Q: The target is a head-tail adaptor protein from Hyphomicrobiales, and the binder is an 81-residue minibinder.

Target: MRPEFEPGWIAHRIVIEQPTATADGSGGAIAAFAPLATVWAAVEPVRAAATTDSDRLGAAITHRVTIRWRDDVVAGMRIRHRGRRLAIETVADPDERRRFLLIEAKEET

Starting design: HITEAQSENLIVFMDDEERVWIVDKKTGKFLDIKDFTFDMLRVLFEIMDILRAAKGDQSLMTKKEYKRFMEEMEKLYELMQ

Predicted starting complex, target first:
């Protein structure tokens, strides 16, 4: 029964997706995403709804995700794992040593 | 299906959905990602690369992979202390 009482997984494979723009017939662009990379990620659910009343943080950050450093991941991209989608809100190199990216993400409904 | 691989002090589990978790054999507790330093994360990602290459099966590791896996597992445990 090794992991049945605490589903404390600490890492899994995720797909990073980048937006593509596609014009529709009404003059607007339809946002679509294409896979950029599949990488290991350490994923931490976040329960902080810190300053929602004054800062207008609508849907609070739901996950903090750490991956190996790479130079092609920016806010506006998306993380996909199975059927779940997380919008990337911020991307930072947390210790400025180009080892990791720390991503704050909001799960899409 | 869950595979497991281990060293003297740690057990790593991986399932078919590419999820990983680790148990400290002395305490019986699962490691928690919120407690990881960046040095521990670097080691963790190396361990997971080796495990994935062996399809989560420690017996499928080459001699070099097994030696590296055991070295990295030992390093992770040392960094926990």
């Amino acid at each position: 029964m090794r992991p049945e009482f605490e589903p404390g997984w600490i890492a899994h494979r995720i797909v990073i997706e980048q937006p593509t723009a596609t014009a529709d017939g009404s003059g607007g662009a339809i946002a679509a995403f294409a896979p950029l990379a599949t990488v290991w990620a350490a994923v931490e659910p976040v329960r902080a709804a810190a300053t929602t009343d004054s800062d207008r943080l609508g849907a609070a950050i739901t996950h903090r995700v750490t991956i190996r450093w790479r130079d092609d991941v920016v806010a506006g991209m998306r993380i996909r794992h199975r059927g779940r989608r997380l919008a990337i809100e911020t991307v930072a190199d947390p210790d400025e040593r180009r080892r990791f990216l720390l991503i704050e993400a909001k799960e899409e409904t | 299906h869950i595979t497991e691989a281990q060293s003297e002090n740690l057990i790593v589990f991986m399932d078919d959905e590419e999820r990983v978790w680790i148990v400290d054999k002395k305490t019986g507790k699962f490691l928690d990602i919120k407690d990881f330093t960046f040095d521990m994360l670097r080691v963790l990602f190396e361990i997971m690369d080796i495990l994935r290459a062996a399809k989560g099966d420690q017996s499928l590791m080459t001699k070099k992979e097994y030696k590296r896996f055991m070295e990295e597992m030992e390093k992770l445990y040392e960094l926990m202390q």

How does this design sit?

A: All structures and outcomes here are computed, with a model judging each interface, and none is measured. The binder's third strand pairs with the target, V20 making backbone hydrogen bonds to target I10 and A11. Along the binder's first helix, F38, L41 and F45 cover a surface around target F100, while M48 and R52 lie against target W40. Binder E17 forms a salt bridge with target R82, D39 with target R99, and both E46 and D49 with target R68.

Q: With that as the parent sequence, what do the binder edits E18→N and L41→M do?

A: The variant ranks far worse. In the parent, strand residue E18 rests against target R13, and helix residue L41 against target T66 and F100. The variant cannot be placed reliably, so its contacts are unknown and neither edit can be singled out.

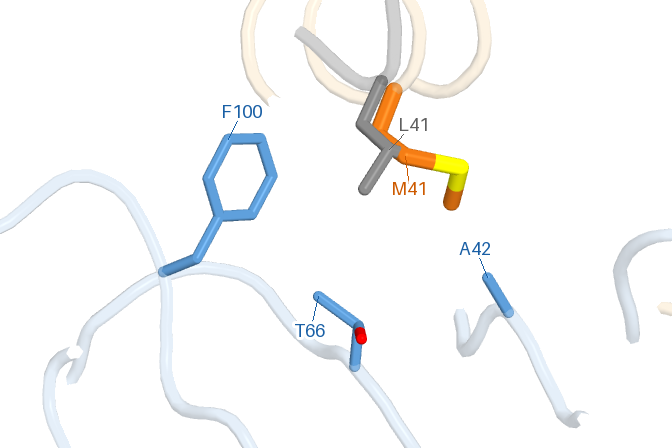
L41→M overlaid on the parent's pose near target A42, T66 and F100, with the old side chain gray, the new one orange and target residues blue. These views use one predicted model apiece and draw its polar contacts as dashes; some don't hold up in repeat predictions, and the text doesn't count them.

Q: What about W21→E with F38→Y?

A: The modelled interaction gets much weaker. Binder W21 lies against target W9, and F38 against target P94 and F100. Both patches change at once, and no dependable pose emerges to explain the loss.

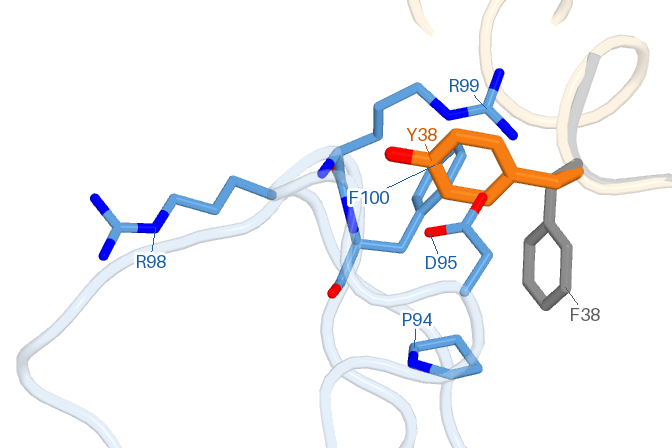
F38→Y overlaid on the parent's pose near target P94, D95 and F100.

Q: And F30→E with D39→Y?

A: This ranks far worse too, with an uncertain placement. F30, in the fourth strand, has no lasting target contact, while D39 pairs with target R99. Tyrosine removes that charge pairing, and glutamate might unsettle the binder's fold; either could contribute.

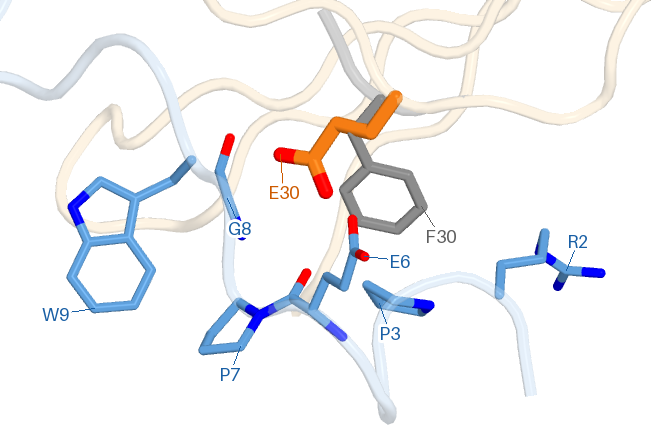
F30→E overlaid on the parent's pose near target P7, G8 and W9.

Q: How do E4→R and E17→K fare?

A: They rank far worse, and no trustworthy pose results. E4, in the first strand, makes no consistent target contact. Loop residue E17 pairs with target R82, which could repel a lysine, though that edit is not tested alone.

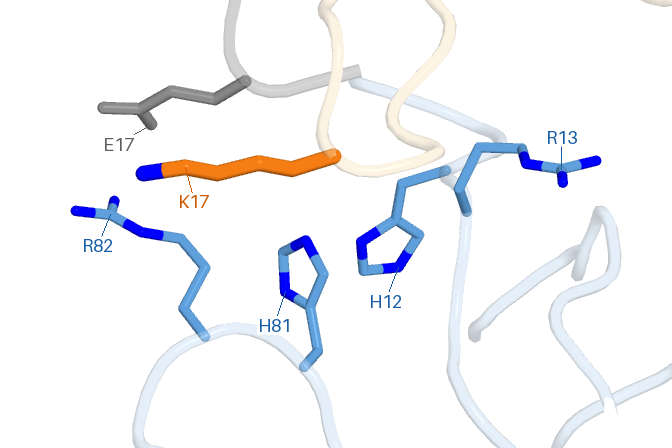
E17→K overlaid on the parent's pose near target R13 and R82.

Q: What happens with W21→V?

A: It ranks better, and this variant becomes the parent sequence. Valine still touches target W9, and binder R19 gains a contact with target H12. A large ring seems unnecessary here, and valine's preference for strands may help.

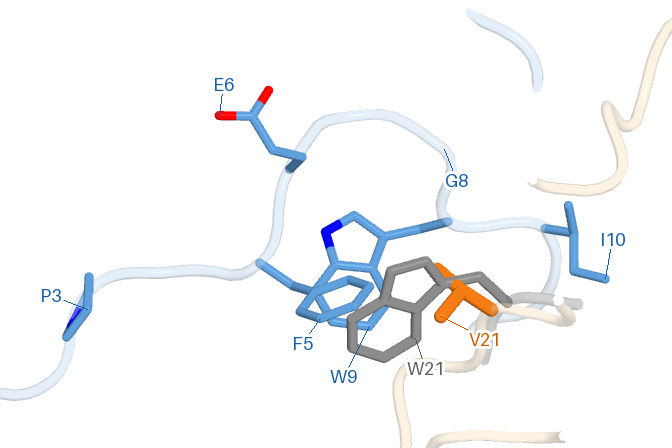
W21→V beside target G8, W9 and I10.

Q: And D49→Q?

A: The modelled interaction gets much weaker. On the helix, D49 hydrogen-bonds to target W40 and forms a salt bridge with target R68. Glutamine is longer and neutral, and the variant has no reliable placement, suggesting that the short acid matters.

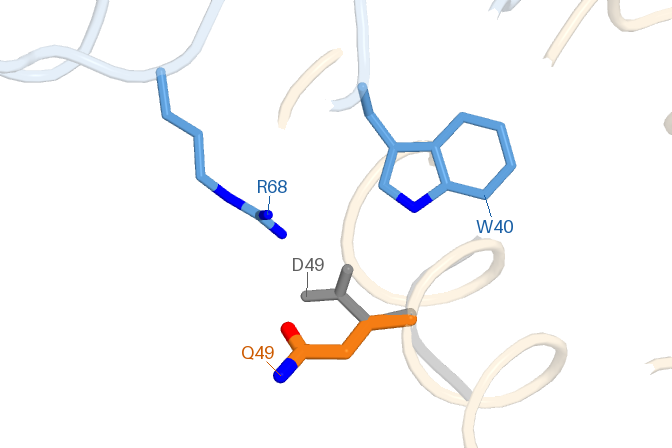
D49→Q overlaid on the parent's pose near target W40 and R68.

Q: What comes of V21→S with R52→Q?

A: The variant ranks better, and both edits enter the parent sequence. Serine keeps the contact with target W9. Glutamine stays against target R13 and W40 and adds a hydrogen bond to the latter, while binder D49 loses its own. Binder F36 also reaches target I10. Removing a positive charge beside target R13 plausibly helps, but the two edits' effects cannot be separated.

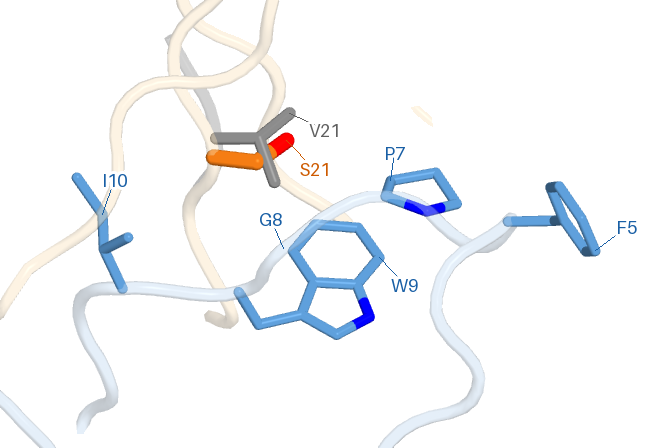
V21→S beside target G8, W9 and I10.

Q: How about F36→Y with F45→L?

A: That pair ranks far worse. In the loop, tyrosine keeps target I10 and adds target A42. On the helix, F45 spans target W40, A41, A42, I67, R68 and F100, whereas leucine retains only W40 and R68 and loses the backbone hydrogen bond to R68. The smaller footprint may account for part of the drop.

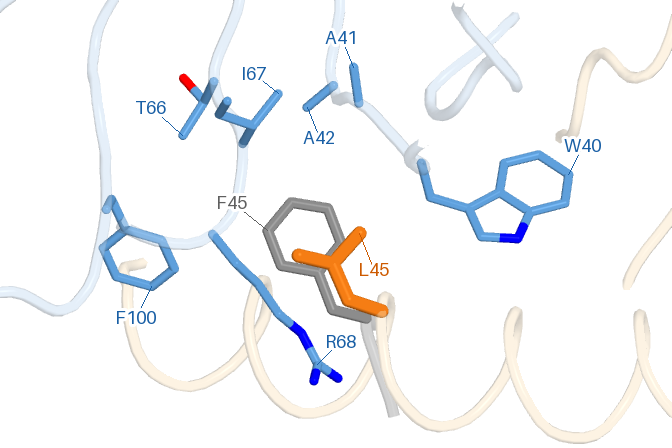
F45→L among target W40, I67, R68 and F100.

Q: And F36→Y alone?

A: It ranks worse, though less severely than the pair. Phenylalanine sits against target I10, which tyrosine here only grazes. The added hydroxyl may be unwelcome beside this nonpolar side chain.

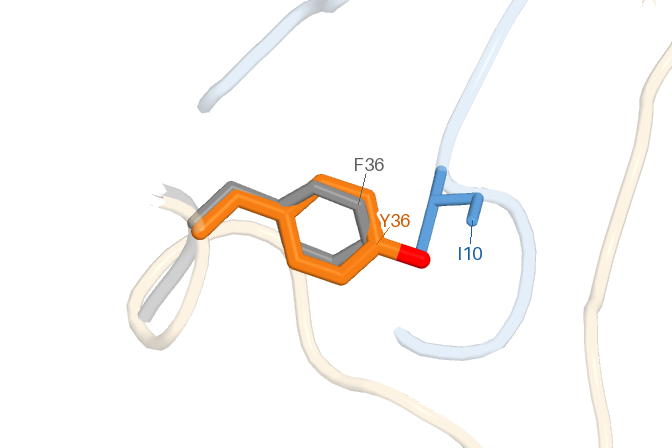
F36→Y beside target I10.

Q: What does M48→Y do?

A: The modelled interaction becomes much weaker. Like methionine, tyrosine contacts target A11 and W40, and it adds a hydrogen bond to the A11 backbone. However, this position's backbone hydrogen bond to target W40 disappears, as do binder E18's backbone pairing with target R13 and binder E46's salt bridge with target R68. The bulky ring probably displaces its surroundings.

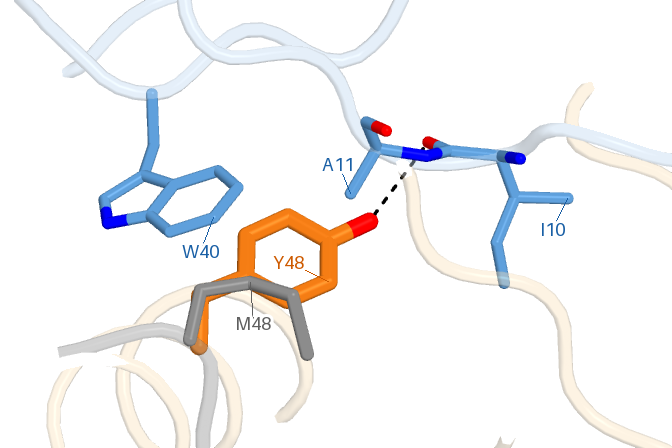
M48→Y beside target I10, A11 and W40.

Q: What about F45→L together with M48→G?

A: The ranking is about unchanged, so the parent sequence stays. Leucine loses target A42 and F100 but keeps target W40, A41, I67 and R68, including the backbone hydrogen bond. Glycine retains only its backbone bond to target W40, while binder L44 reaches target A11 and binder E18 gains a salt bridge with target R13. Extra room at position 48 may let the helix settle and offset the smaller leucine.

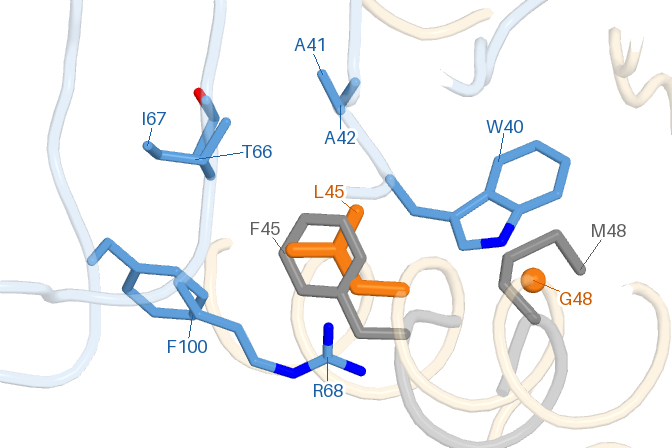
F45→L and M48→G near target W40, A41, I67 and R68.

Q: And V20→E with F38→A?

A: This variant ranks worse. Glutamate preserves the strand pairing and the contact with target W40, but no longer nestles against target A11. Alanine only brushes target D95 and F100, where the ring covers target P94 and F100. Binder M14 also loses target W40. Reduced nonpolar contact at either site could be responsible.

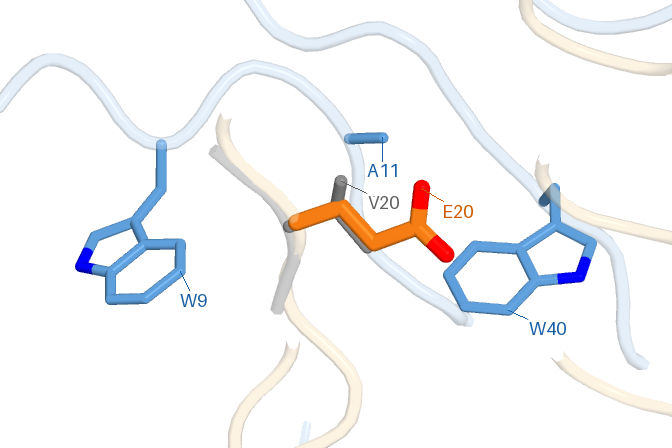
V20→E beside target W9, A11 and W40.

Q: How does R19→L compare?

A: It ranks about level and is not kept. Leucine maintains this strand position's contacts with target W9 and H12 and removes a positive charge near target R82. Relieving that apparent repulsion brings no clear benefit.

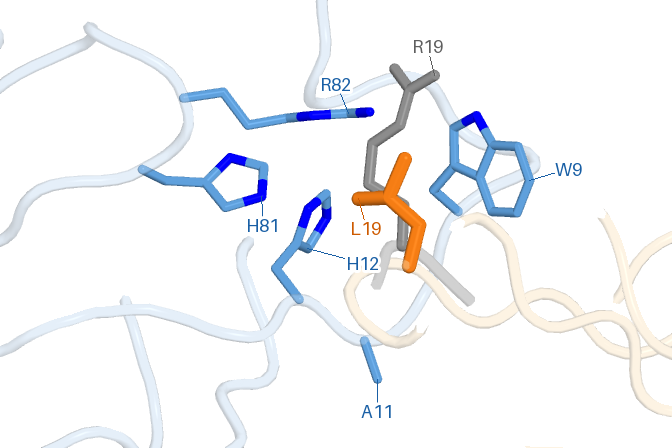
R19→L beside target W9, H12 and R82.

Q: What do R42→E and M48→A do?

A: The modelled interaction gets stronger, and both join the parent sequence. At helix position 42, a like charge near target R99 gives way to a salt bridge with it. Alanine still touches target W40, though without the backbone hydrogen bond, and binder L44 takes over target A11. Binder D49 regains its hydrogen bond to target W40, while E18 loses its backbone pairing with target R13. Charge matching and reduced bulk are both plausible causes.

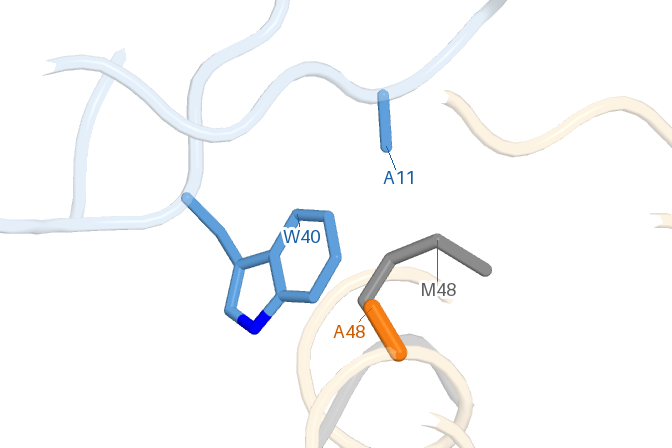
M48→A beside target A11 and W40.

Q: What about S21→E with F38→Y?

A: The ranking hardly moves, and the parent sequence stands. Glutamate keeps target W9, and tyrosine keeps target P94 and F100 but loses D95. Binder E18 replaces E17 as the partner of target R82. These same two residues rank far worse in the starting design, so their effect appears to depend on the surrounding sequence.

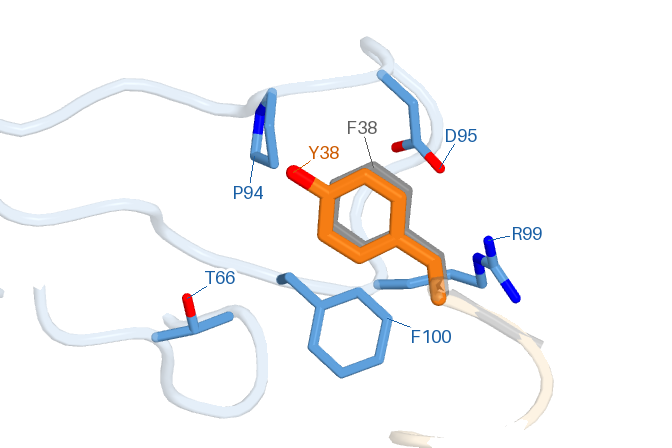
F38→Y beside target P94, D95 and F100.

Q: And R19→W with D49→K?

A: The modelled interaction gets weaker. Tryptophan keeps target W9 and R82 but loses H12. Lysine only skims target W40, giving up aspartate's hydrogen bond there and its salt bridge with target R68. Binder E42 picks up target R68, but F45 loses its backbone bond to it. The charge reversal is a likely contributor, given the D49→Q result, although it is not isolated.

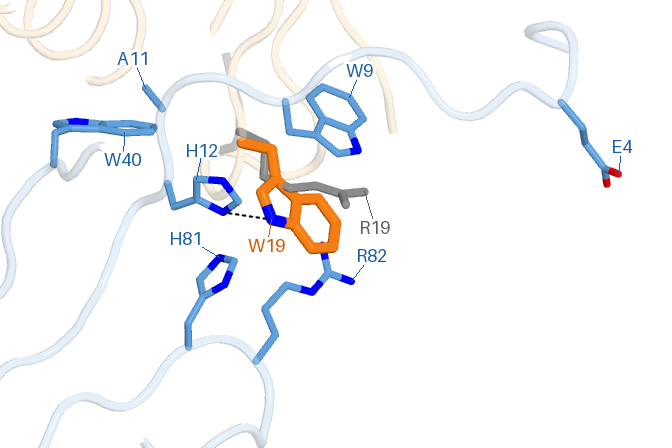
R19→W beside target W9, H12 and R82.

Q: Which design ranks best overall?

A: The one carrying W21→S, R42→E, M48→A and R52→Q. It ranks far better than the start, and its interface is predicted with confidence.

Final design: HITEAQSENLIVFMDDEERVSIVDKKTGKFLDIKDFTFDMLEVLFEIADILQAAKGDQSLMTKKEYKRFMEEMEKLYELMQ

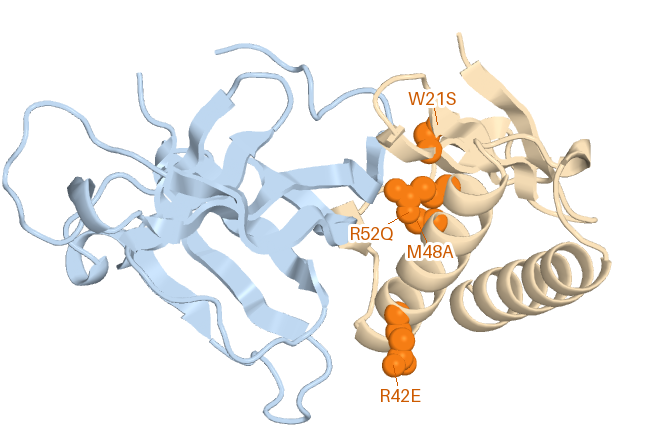
The whole final complex, with the target pale blue, the binder pale orange and side chains that differ from the start as orange spheres.

Q: What does this target want from a binder?

A: The predictions favor a strand paired with target I10 and A11 through binder V20, and nonpolar side chains at binder positions 36, 38, 41, 44 and 45 covering the surface from target I10 to F100. Phenylalanine is preferred over tyrosine at 36. A ring at 38 and phenylalanine at 45 look the safer choices, though that evidence comes from paired edits. Position 21 can be small, and 19 accepts leucine.

They also favor acids facing the target's arginines: binder 17 toward R82, 39 and 42 toward R99, and 46 and 49 toward R68, with the clearest case for aspartate at 49. The best design has a small residue at 48 and a neutral, polar one at 52, both against target W40. The predictions argue against a bulky ring at 48, removing the acid at 49, and positive charges at 17, 42 or 52.